The target is a thioredoxin-like fold domain-containing protein from the Terrabacteria group.

Target sequence: MNIKLVQKIKLDGNSCRKSAKVLNELKELNLLDKIDEIIAADERQQSDSKGFDLAKKYNVSSAPFFIVEKEGTTKIYTAYYRFMKDVFNIIVSEEDEISEMMAQNPELDYI

Starting antibody Fv, with heavy and light chains each numbered sequentially: VH: QVQLVQSGAEVKKPGASVKVSCKGSGYTLSDYFIHWVRQAPGQRLEWIGEIIPAHGNAYYNQKFKGRVTLTVDISASTAYMELSSLRSEDTAVYYCARQPSSLLLGGGMPVWGQGTLVTVSS VL: DVVMTQSPLSLPVTPGEPASISCRSSQSLYSFFEYDALNWYLQKPGQSPQLLIYGASNRASGVPDRFSGSGSGTDFTLKISRVEAEDVGVYYCMQDLADSATFGQGTKVEIK

A model of the two together, with the target as the first chain:
Amino acid sequence: MNIKLVQKIKLDGNSCRKSAKVLNELKELNLLDKIDEIIAADERQQSDSKGFDLAKKYNVSSAPFFIVEKEGTTKIYTAYYRFMKDVFNIIVSEEDEISEMMAQNPELDYI
Amino acid sequence: QVQLVQSGAEVKKPGASVKVSCKGSGYTLSDYFIHWVRQAPGQRLEWIGEIIPAHGNAYYNQKFKGRVTLTVDISASTAYMELSSLRSEDTAVYYCARQPSSLLLGGGMPVWGQGTLVTVSS
Amino acid sequence: DVVMTQSPLSLPVTPGEPASISCRSSQSLYSFFEYDALNWYLQKPGQSPQLLIYGASNRASGVPDRFSGSGSGTDFTLKISRVEAEDVGVYYCMQDLADSATFGQGTKVEIK
């Protein structure tokens, strides 16, 4: 199985916020080394950027997205939780994660 | 009680710079995204920017890009905001706030600093 | 930038009655992460802001269940089922999807 992440690089040379946060979560979950390639859709180099070529090839209009190749089949993921469930068998819910982290911050002062 | 502790109030002249610190005890800075928000007297909350400590990337409100710099010192568990070329309209309370990094976008900022008043006057 | 528009800007209420605040964004807040990146905050007089609602509809820890958020895409609502005296302050919606996050103008809630 081969997993590629296409991230957007903005005109100022930085990853977009969405892409940067995906990379950060994968690092926190110890999944970043499971990503075989991180490919730039670089706004500074549109016609020469591999990420924009892949977006065009697969008819994807936004980054980030994942390309998963397994057993001769290619699947494109433009939905984060679907990718995490299908590829890593991880059910990720913002509600569950927020509730867990909020329990570590005991007071919203409501007086 | 977990709280972010900011540096004290500052009085500055136009053209000067200010650097505000934001320290939390007992937390690992790379587990959070750090936001900076200001509020001028009688005005709405205004987002200044965000830093992602694990990557060192900062994202700025276009209004402040070029005058604001966000940095972190991971070993000191401290985030910094530096605002340069101060003007009288920069007089505001400056807040830091943290968002858990496992909550990507829209997860909110459950923990805020107490605010730092920066007054810019001649 | 994404423009966030709140209505009303001033909301006098009688204790025990419901209140409702509207927030509109100039673009959809639904994302690759499959949720709306919309938060609600309360700033009580003289205090730092407090998180009430995240992801359009999820109450933050410790927030009373009289607060609820709803909506999707570009239209969002914060409701208080029974206003209490401690609920006075300024309510802000915030989008956190674009590369620049933005707040609404605020809605000042006061007891009449």

All structures and binding effects here come from computation, not measurement.

## Mutant 1

Q: Light F32, in CDR-L1, nestles among target V22, P64, F65, F66, T78, A79 and Y80, sharing a backbone hydrogen bond with Y80. Up, down or flat: where does light F32->Y send predicted binding?

A: Down. The starting design remains the template, the best design so far and the base for the next swap. The mutant has no reliable pose, but tyrosine's hydroxyl may fit poorly in this largely nonpolar pocket.

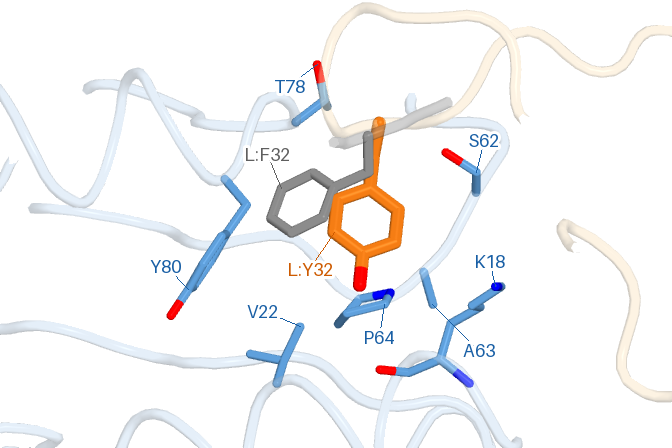
Light F32->Y, with the old side chain gray, the new one orange and target residues, including V22, P64, T78 and Y80, blue. Throughout, dashed lines are the polar contacts of just the one model drawn; the discussion ignores those that don't recur across predictions.

## Mutant 2

Q: Light Y35 (CDR-L1) rests on target Y81. Light D99 (CDR-L3) salt-bridges target K10 and hydrogen-bonds to the backbone of R17. Where does light Y35->F with light D99->L stand in predicted binding?

A: Far behind the template, which stays. The new contacts are uncertain. Losing the charge that pairs with target K10 is a plausible cause, though the missing tyrosine hydroxyl could also matter.

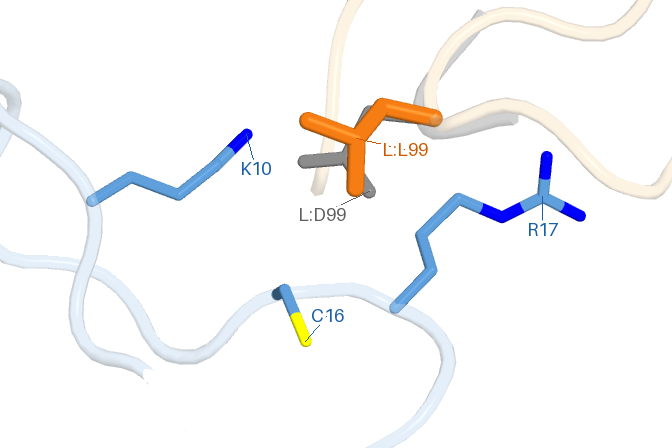
Light D99->L in superimposed designs, with target K10, C16 and R17.

## Mutant 3

Q: Heavy Y59 (CDR-H2) lies against target C16, R17 and A20 and hydrogen-bonds to the backbone of S15. Light F33 (CDR-L1) contacts target K18, V22 and Y80. Is predicted binding impaired by heavy Y59->R with light F33->W?

A: Yes, severely, and neither swap is kept. No dependable pose emerges. Arginine may be repelled by target R17, and tryptophan may be too bulky, but their effects cannot be separated.

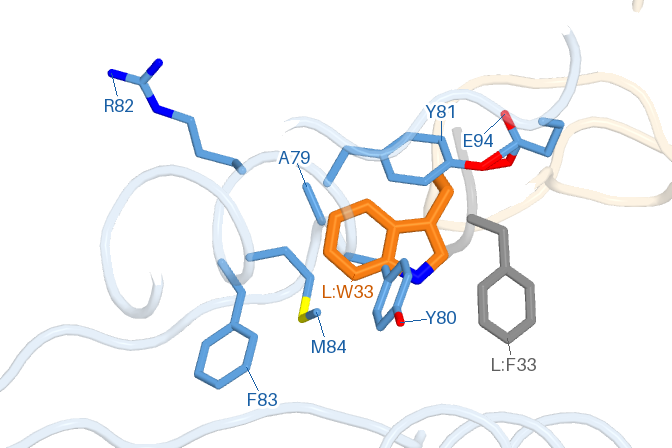
Light F33->W in superimposed designs, with target residues including Y80, Y81, R82 and M84.

## Mutant 4

Q: Heavy P110, in CDR-H3, only grazes target N105. Is heavy P110->D good or bad for predicted binding?

A: Good: predicted affinity rises sharply, and this mutant becomes the template. The aspartate has no lasting target contact, but the pose shifts. Heavy L103 gains packing against target K21 and V22 and a backbone hydrogen bond to E25. Heavy I52 loses its packing and heavy L104 its backbone hydrogen bond with target K21, while heavy S102 loses its hydrogen bond to target E97. The benefit seems indirect: replacing a rigid proline may let the loop settle more favorably.

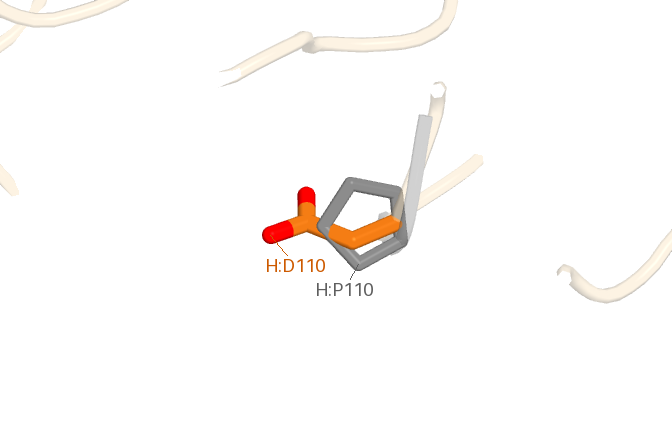
Heavy P110->D in superimposed designs, with no target residue near enough to draw.

## Mutant 5

Q: Light F32 still occupies the pocket lined by target V22, P64 to F66 and T78 to Y80. Does light F32->H move predicted binding up, move it down or leave it flat?

A: Down, so the template stays. Histidine touches target T78 and Y80 and hydrogen-bonds to the T78 backbone, but gives up the rest of the pocket. Light F33 loses target K18, and light E34 loses hydrogen bonds to the backbone of target Y80 and Y81. With tyrosine also unfavorable, the pocket appears to prefer a nonpolar ring.

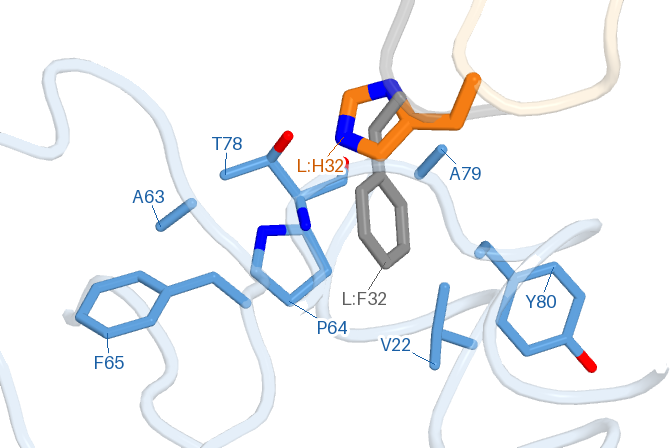
Light F32->H, with target residues including V22, P64, F65, T78 and Y80.

## Mutant 6

Q: Light F33 sits against target K18, V22 and Y80, while light A101 (CDR-L3) just brushes target R17. How does light F33->A with light A101->V compare with the template in predicted binding?

A: It falls behind and is dropped. Light A33 hardly reaches target Y80 and Y81, and light V101 still only brushes target R17. The pose shifts, and despite some new contacts elsewhere, light F32 loses target F65, F66 and T78. The light F33 ring may help seat its neighbor, although the valine could share the blame.

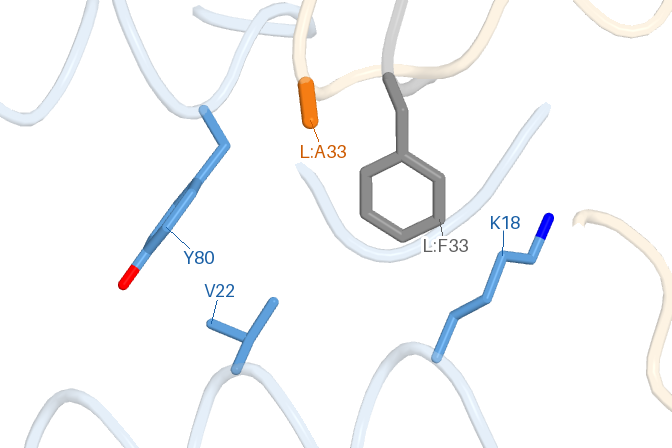
Light F33->A, with target K18, V22 and Y80.

## Mutant 7

Q: Light A101 makes only glancing contact with target R17. Does light A101->E impair predicted binding?

A: Yes, it does, and the template is unchanged. Glutamate packs against target R17 and forms a salt bridge with it, but heavy I52 loses target A20 and N24. Since that arginine already has acidic partners, another may add too little to offset the lost packing.

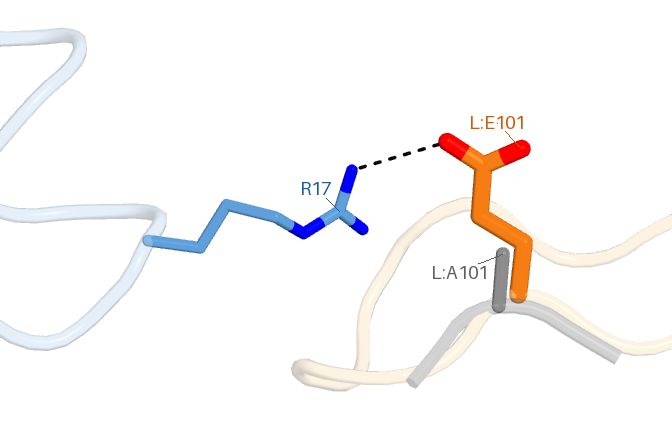
Light A101->E, with target R17.

## Mutant 8

Q: Light D96, in CDR-L3, forms a salt bridge with target R17. Light D96->Y: a good or bad swap for predicted binding?

A: Bad; predicted binding drops, so the aspartate stays. Tyrosine scarcely touches target R17. Heavy L103 and L104 also lose backbone hydrogen bonds to target Y81, and light F32 loses target F65. A neutral ring probably cannot replace the charge pair.

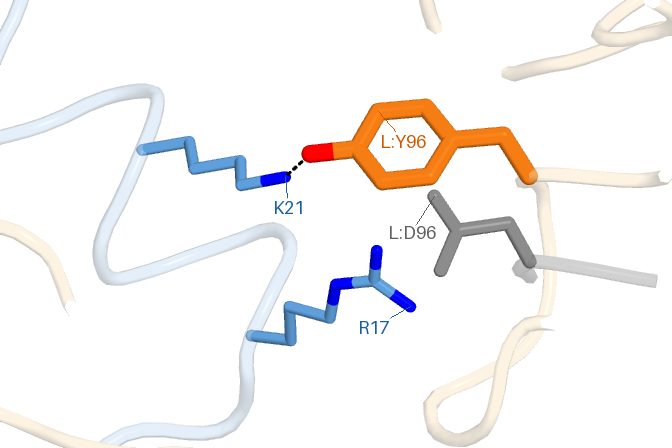
Light D96->Y, with target R17 and K21.

## Mutant 9

Q: Heavy E50, in CDR-H2, salt-bridges both target R17 and K21. Up, down or flat: what does heavy E50->A do to predicted binding?

A: Down, by a wide margin, and the template stays. The mutant cannot be placed with confidence. Alanine can form neither salt bridge, which likely leaves two positive target side chains poorly compensated at the interface.

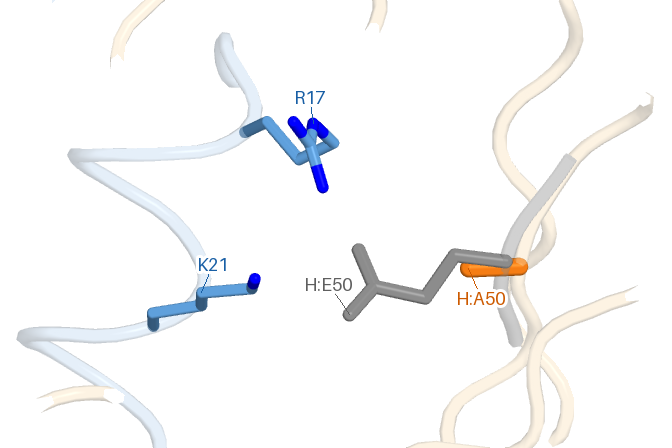
Heavy E50->A in superimposed designs, with target R17 and K21.

## Mutant 10

Q: Heavy H55, in CDR-H2, skims target A20 and N24. Where does heavy H55->L stand relative to the template in predicted binding?

A: Ahead, and it becomes the new template. Leucine packs against both target residues, suggesting that an aliphatic side chain fits this helix face better than histidine's polar ring. The gain comes despite two lost hydrogen bonds, from light E34 to the target Y80 backbone and from the light D99 backbone to target R17.

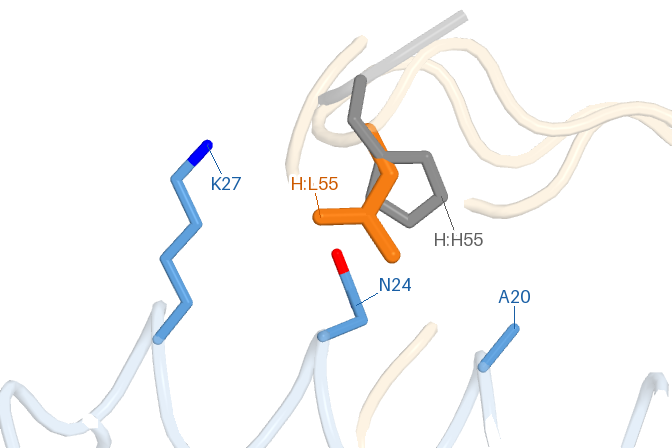
Heavy H55->L, with target A20, N24 and K27.

## Mutant 11

Q: Light D99 salt-bridges target K10, touches C16 and hydrogen-bonds to the R17 backbone. Light A101 barely reaches target R17. Is predicted binding impaired by light D99->Q with light A101->Y?

A: Yes, and both swaps are dropped. Light Q99 makes only a backbone hydrogen bond to target R17. Light Y101 lies against target R17 and hydrogen-bonds to it and K21. Meanwhile heavy W47, I52 and Y59 lose packing with target R17, N24 and A20, respectively. The missing salt bridge, crowding by tyrosine or both could be responsible.

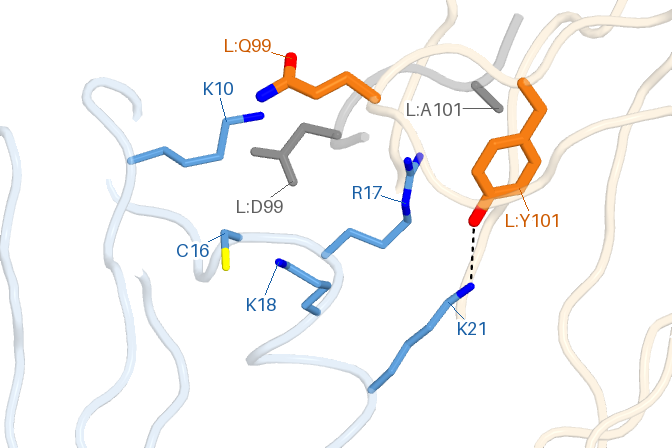
Light D99->Q and A101->Y, with target K10, C16, R17, K18 and K21.

## Mutant 12

Q: Heavy E50 pairs with target R17 and K21, and light A98 (CDR-L3) makes a backbone hydrogen bond to target R17. Is heavy E50->D with light A98->D good or bad for predicted binding?

A: Good: predicted affinity rises, and both swaps enter the template. The shorter heavy D50 keeps the salt bridge to target R17 but not to K21. Light D98 keeps the backbone bond and adds a salt bridge to target K18. Spreading negative charge along this basic helix may help, though neither swap is tested alone.

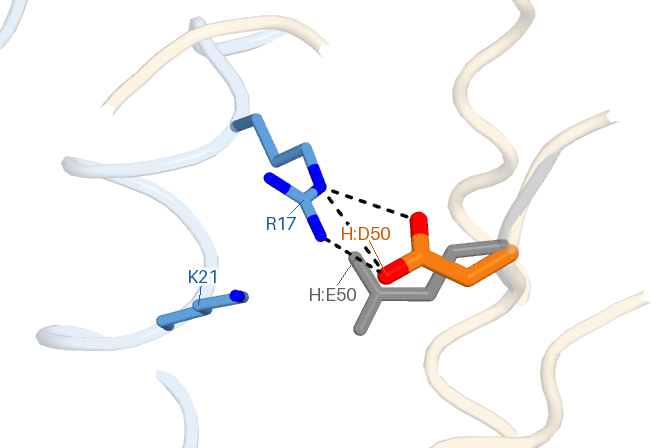
Heavy E50->D in superimposed designs, with target R17 and K21.

## Mutant 13

Q: In CDR-H2, heavy I52 and L55 both rest on target A20 and N24, and the isoleucine also contacts target K21. With heavy I52->M and L55->D, is predicted binding up, down or flat?

A: Down, so the template stays. Methionine holds target A20 and K21 but not N24, and aspartate finds no stable partner. Reduced packing on the helix is the likely cost, consistent with mutant 10, but each swap's share is unknown.

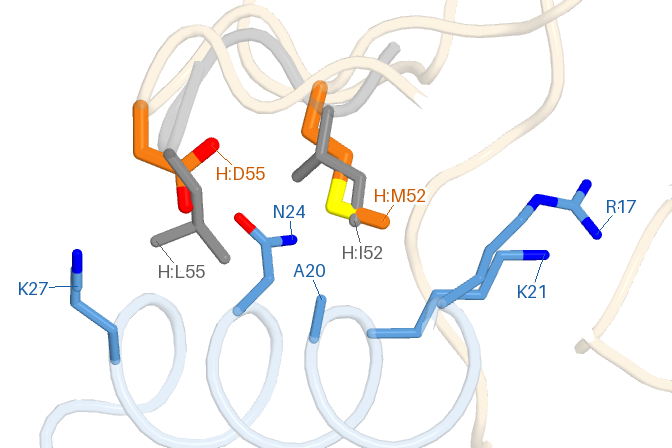
Heavy I52->M and L55->D, with target R17, A20, K21, N24 and K27.

## Mutant 14

Q: Heavy L105, in CDR-H3, lies against target V92, E97 and E100. Where does heavy L105->Q stand in predicted binding?

A: About level with the template, which keeps its leucine. Glutamine makes no persistent target contact, so the leucine's packing on this partly acidic patch appears to contribute little.

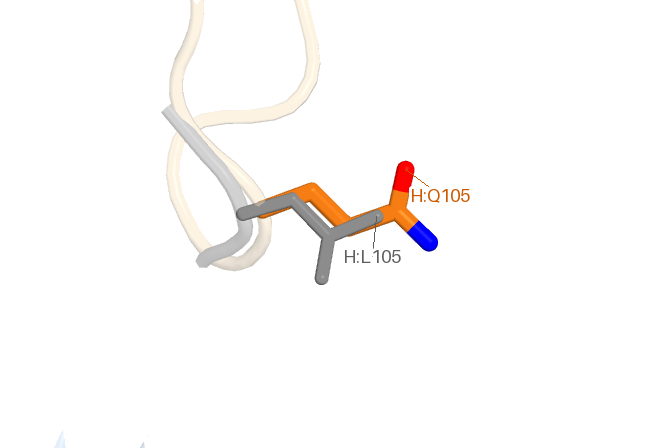
Heavy L105->Q in superimposed designs, with no target residue near enough to draw.

## Mutant 15

Q: Light D96 still salt-bridges target R17, in a template that has since acquired heavy L55, heavy D50 and light D98. Does light D96->Y impair predicted binding in this setting?

A: Yes, as in mutant 8, and the template stands. Tyrosine again only grazes target R17. Light S100 gains a backbone hydrogen bond to that arginine, apparently too little to replace the salt bridge.

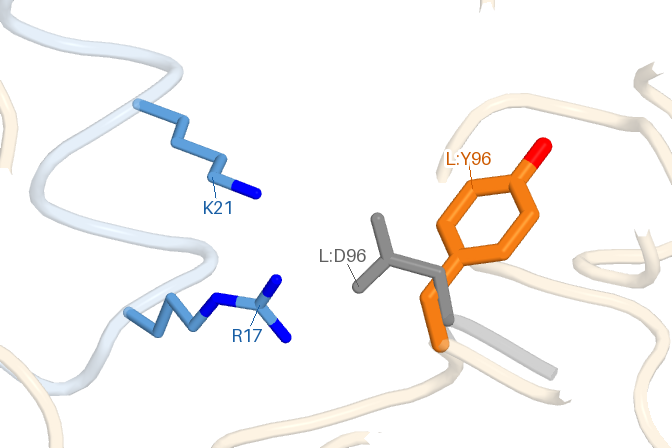
Light D96->Y, with target R17 and K21.

## What the predictions favor

The best design overall is mutant 12, predicted to bind far better than the start. It carries heavy E50->D, H55->L and P110->D, plus light A98->D.

Final sequence: VH: QVQLVQSGAEVKKPGASVKVSCKGSGYTLSDYFIHWVRQAPGQRLEWIGDIIPALGNAYYNQKFKGRVTLTVDISASTAYMELSSLRSEDTAVYYCARQPSSLLLGGGMDVWGQGTLVTVSS VL: DVVMTQSPLSLPVTPGEPASISCRSSQSLYSFFEYDALNWYLQKPGQSPQLLIYGASNRASGVPDRFSGSGSGTDFTLKISRVEAEDVGVYYCMQDLDDSATFGQGTKVEIK

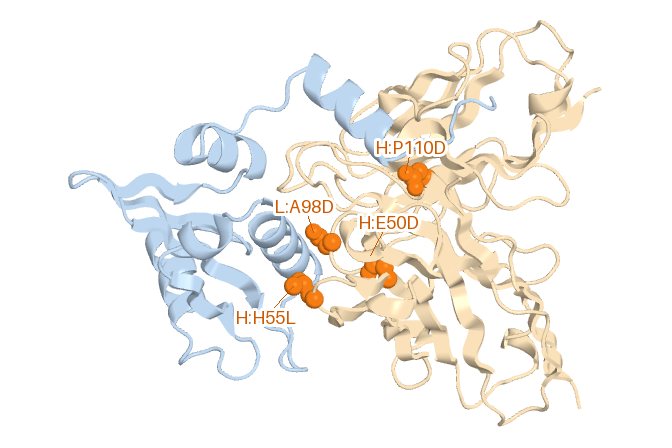
The whole final complex, with the target pale blue, the binder pale orange and side chains that differ from the start as orange spheres.

The predictions favor acidic side chains facing the target's basic patch: heavy D50 and light D96 for target R17, light D98 for target K18, and light D99 for target K10. The evidence is most direct at heavy 50 and light 96, where single swaps that remove the charge weaken predicted binding.

They also favor close nonpolar packing. Phenylalanine suits light 32 in the pocket between target V22, F65 and Y80, with light F33 alongside. Heavy I52, L55 and Y59 cover the target helix from R17 to N24. In CDR-H3, heavy L103 and L104 pack around target E25 and Y80, and aspartate is strongly preferred to proline at heavy 110, probably through loop shape. Heavy 105 accepts either leucine or glutamine.

The predictions argue against more polar rings at light 32 and, less directly, against resizing light F33 or putting charge at heavy 55 or 59. Light 101 seems best left small: every mutant that enlarges it falls behind, even when it gains a salt bridge or hydrogen bonds, and each loses packing elsewhere.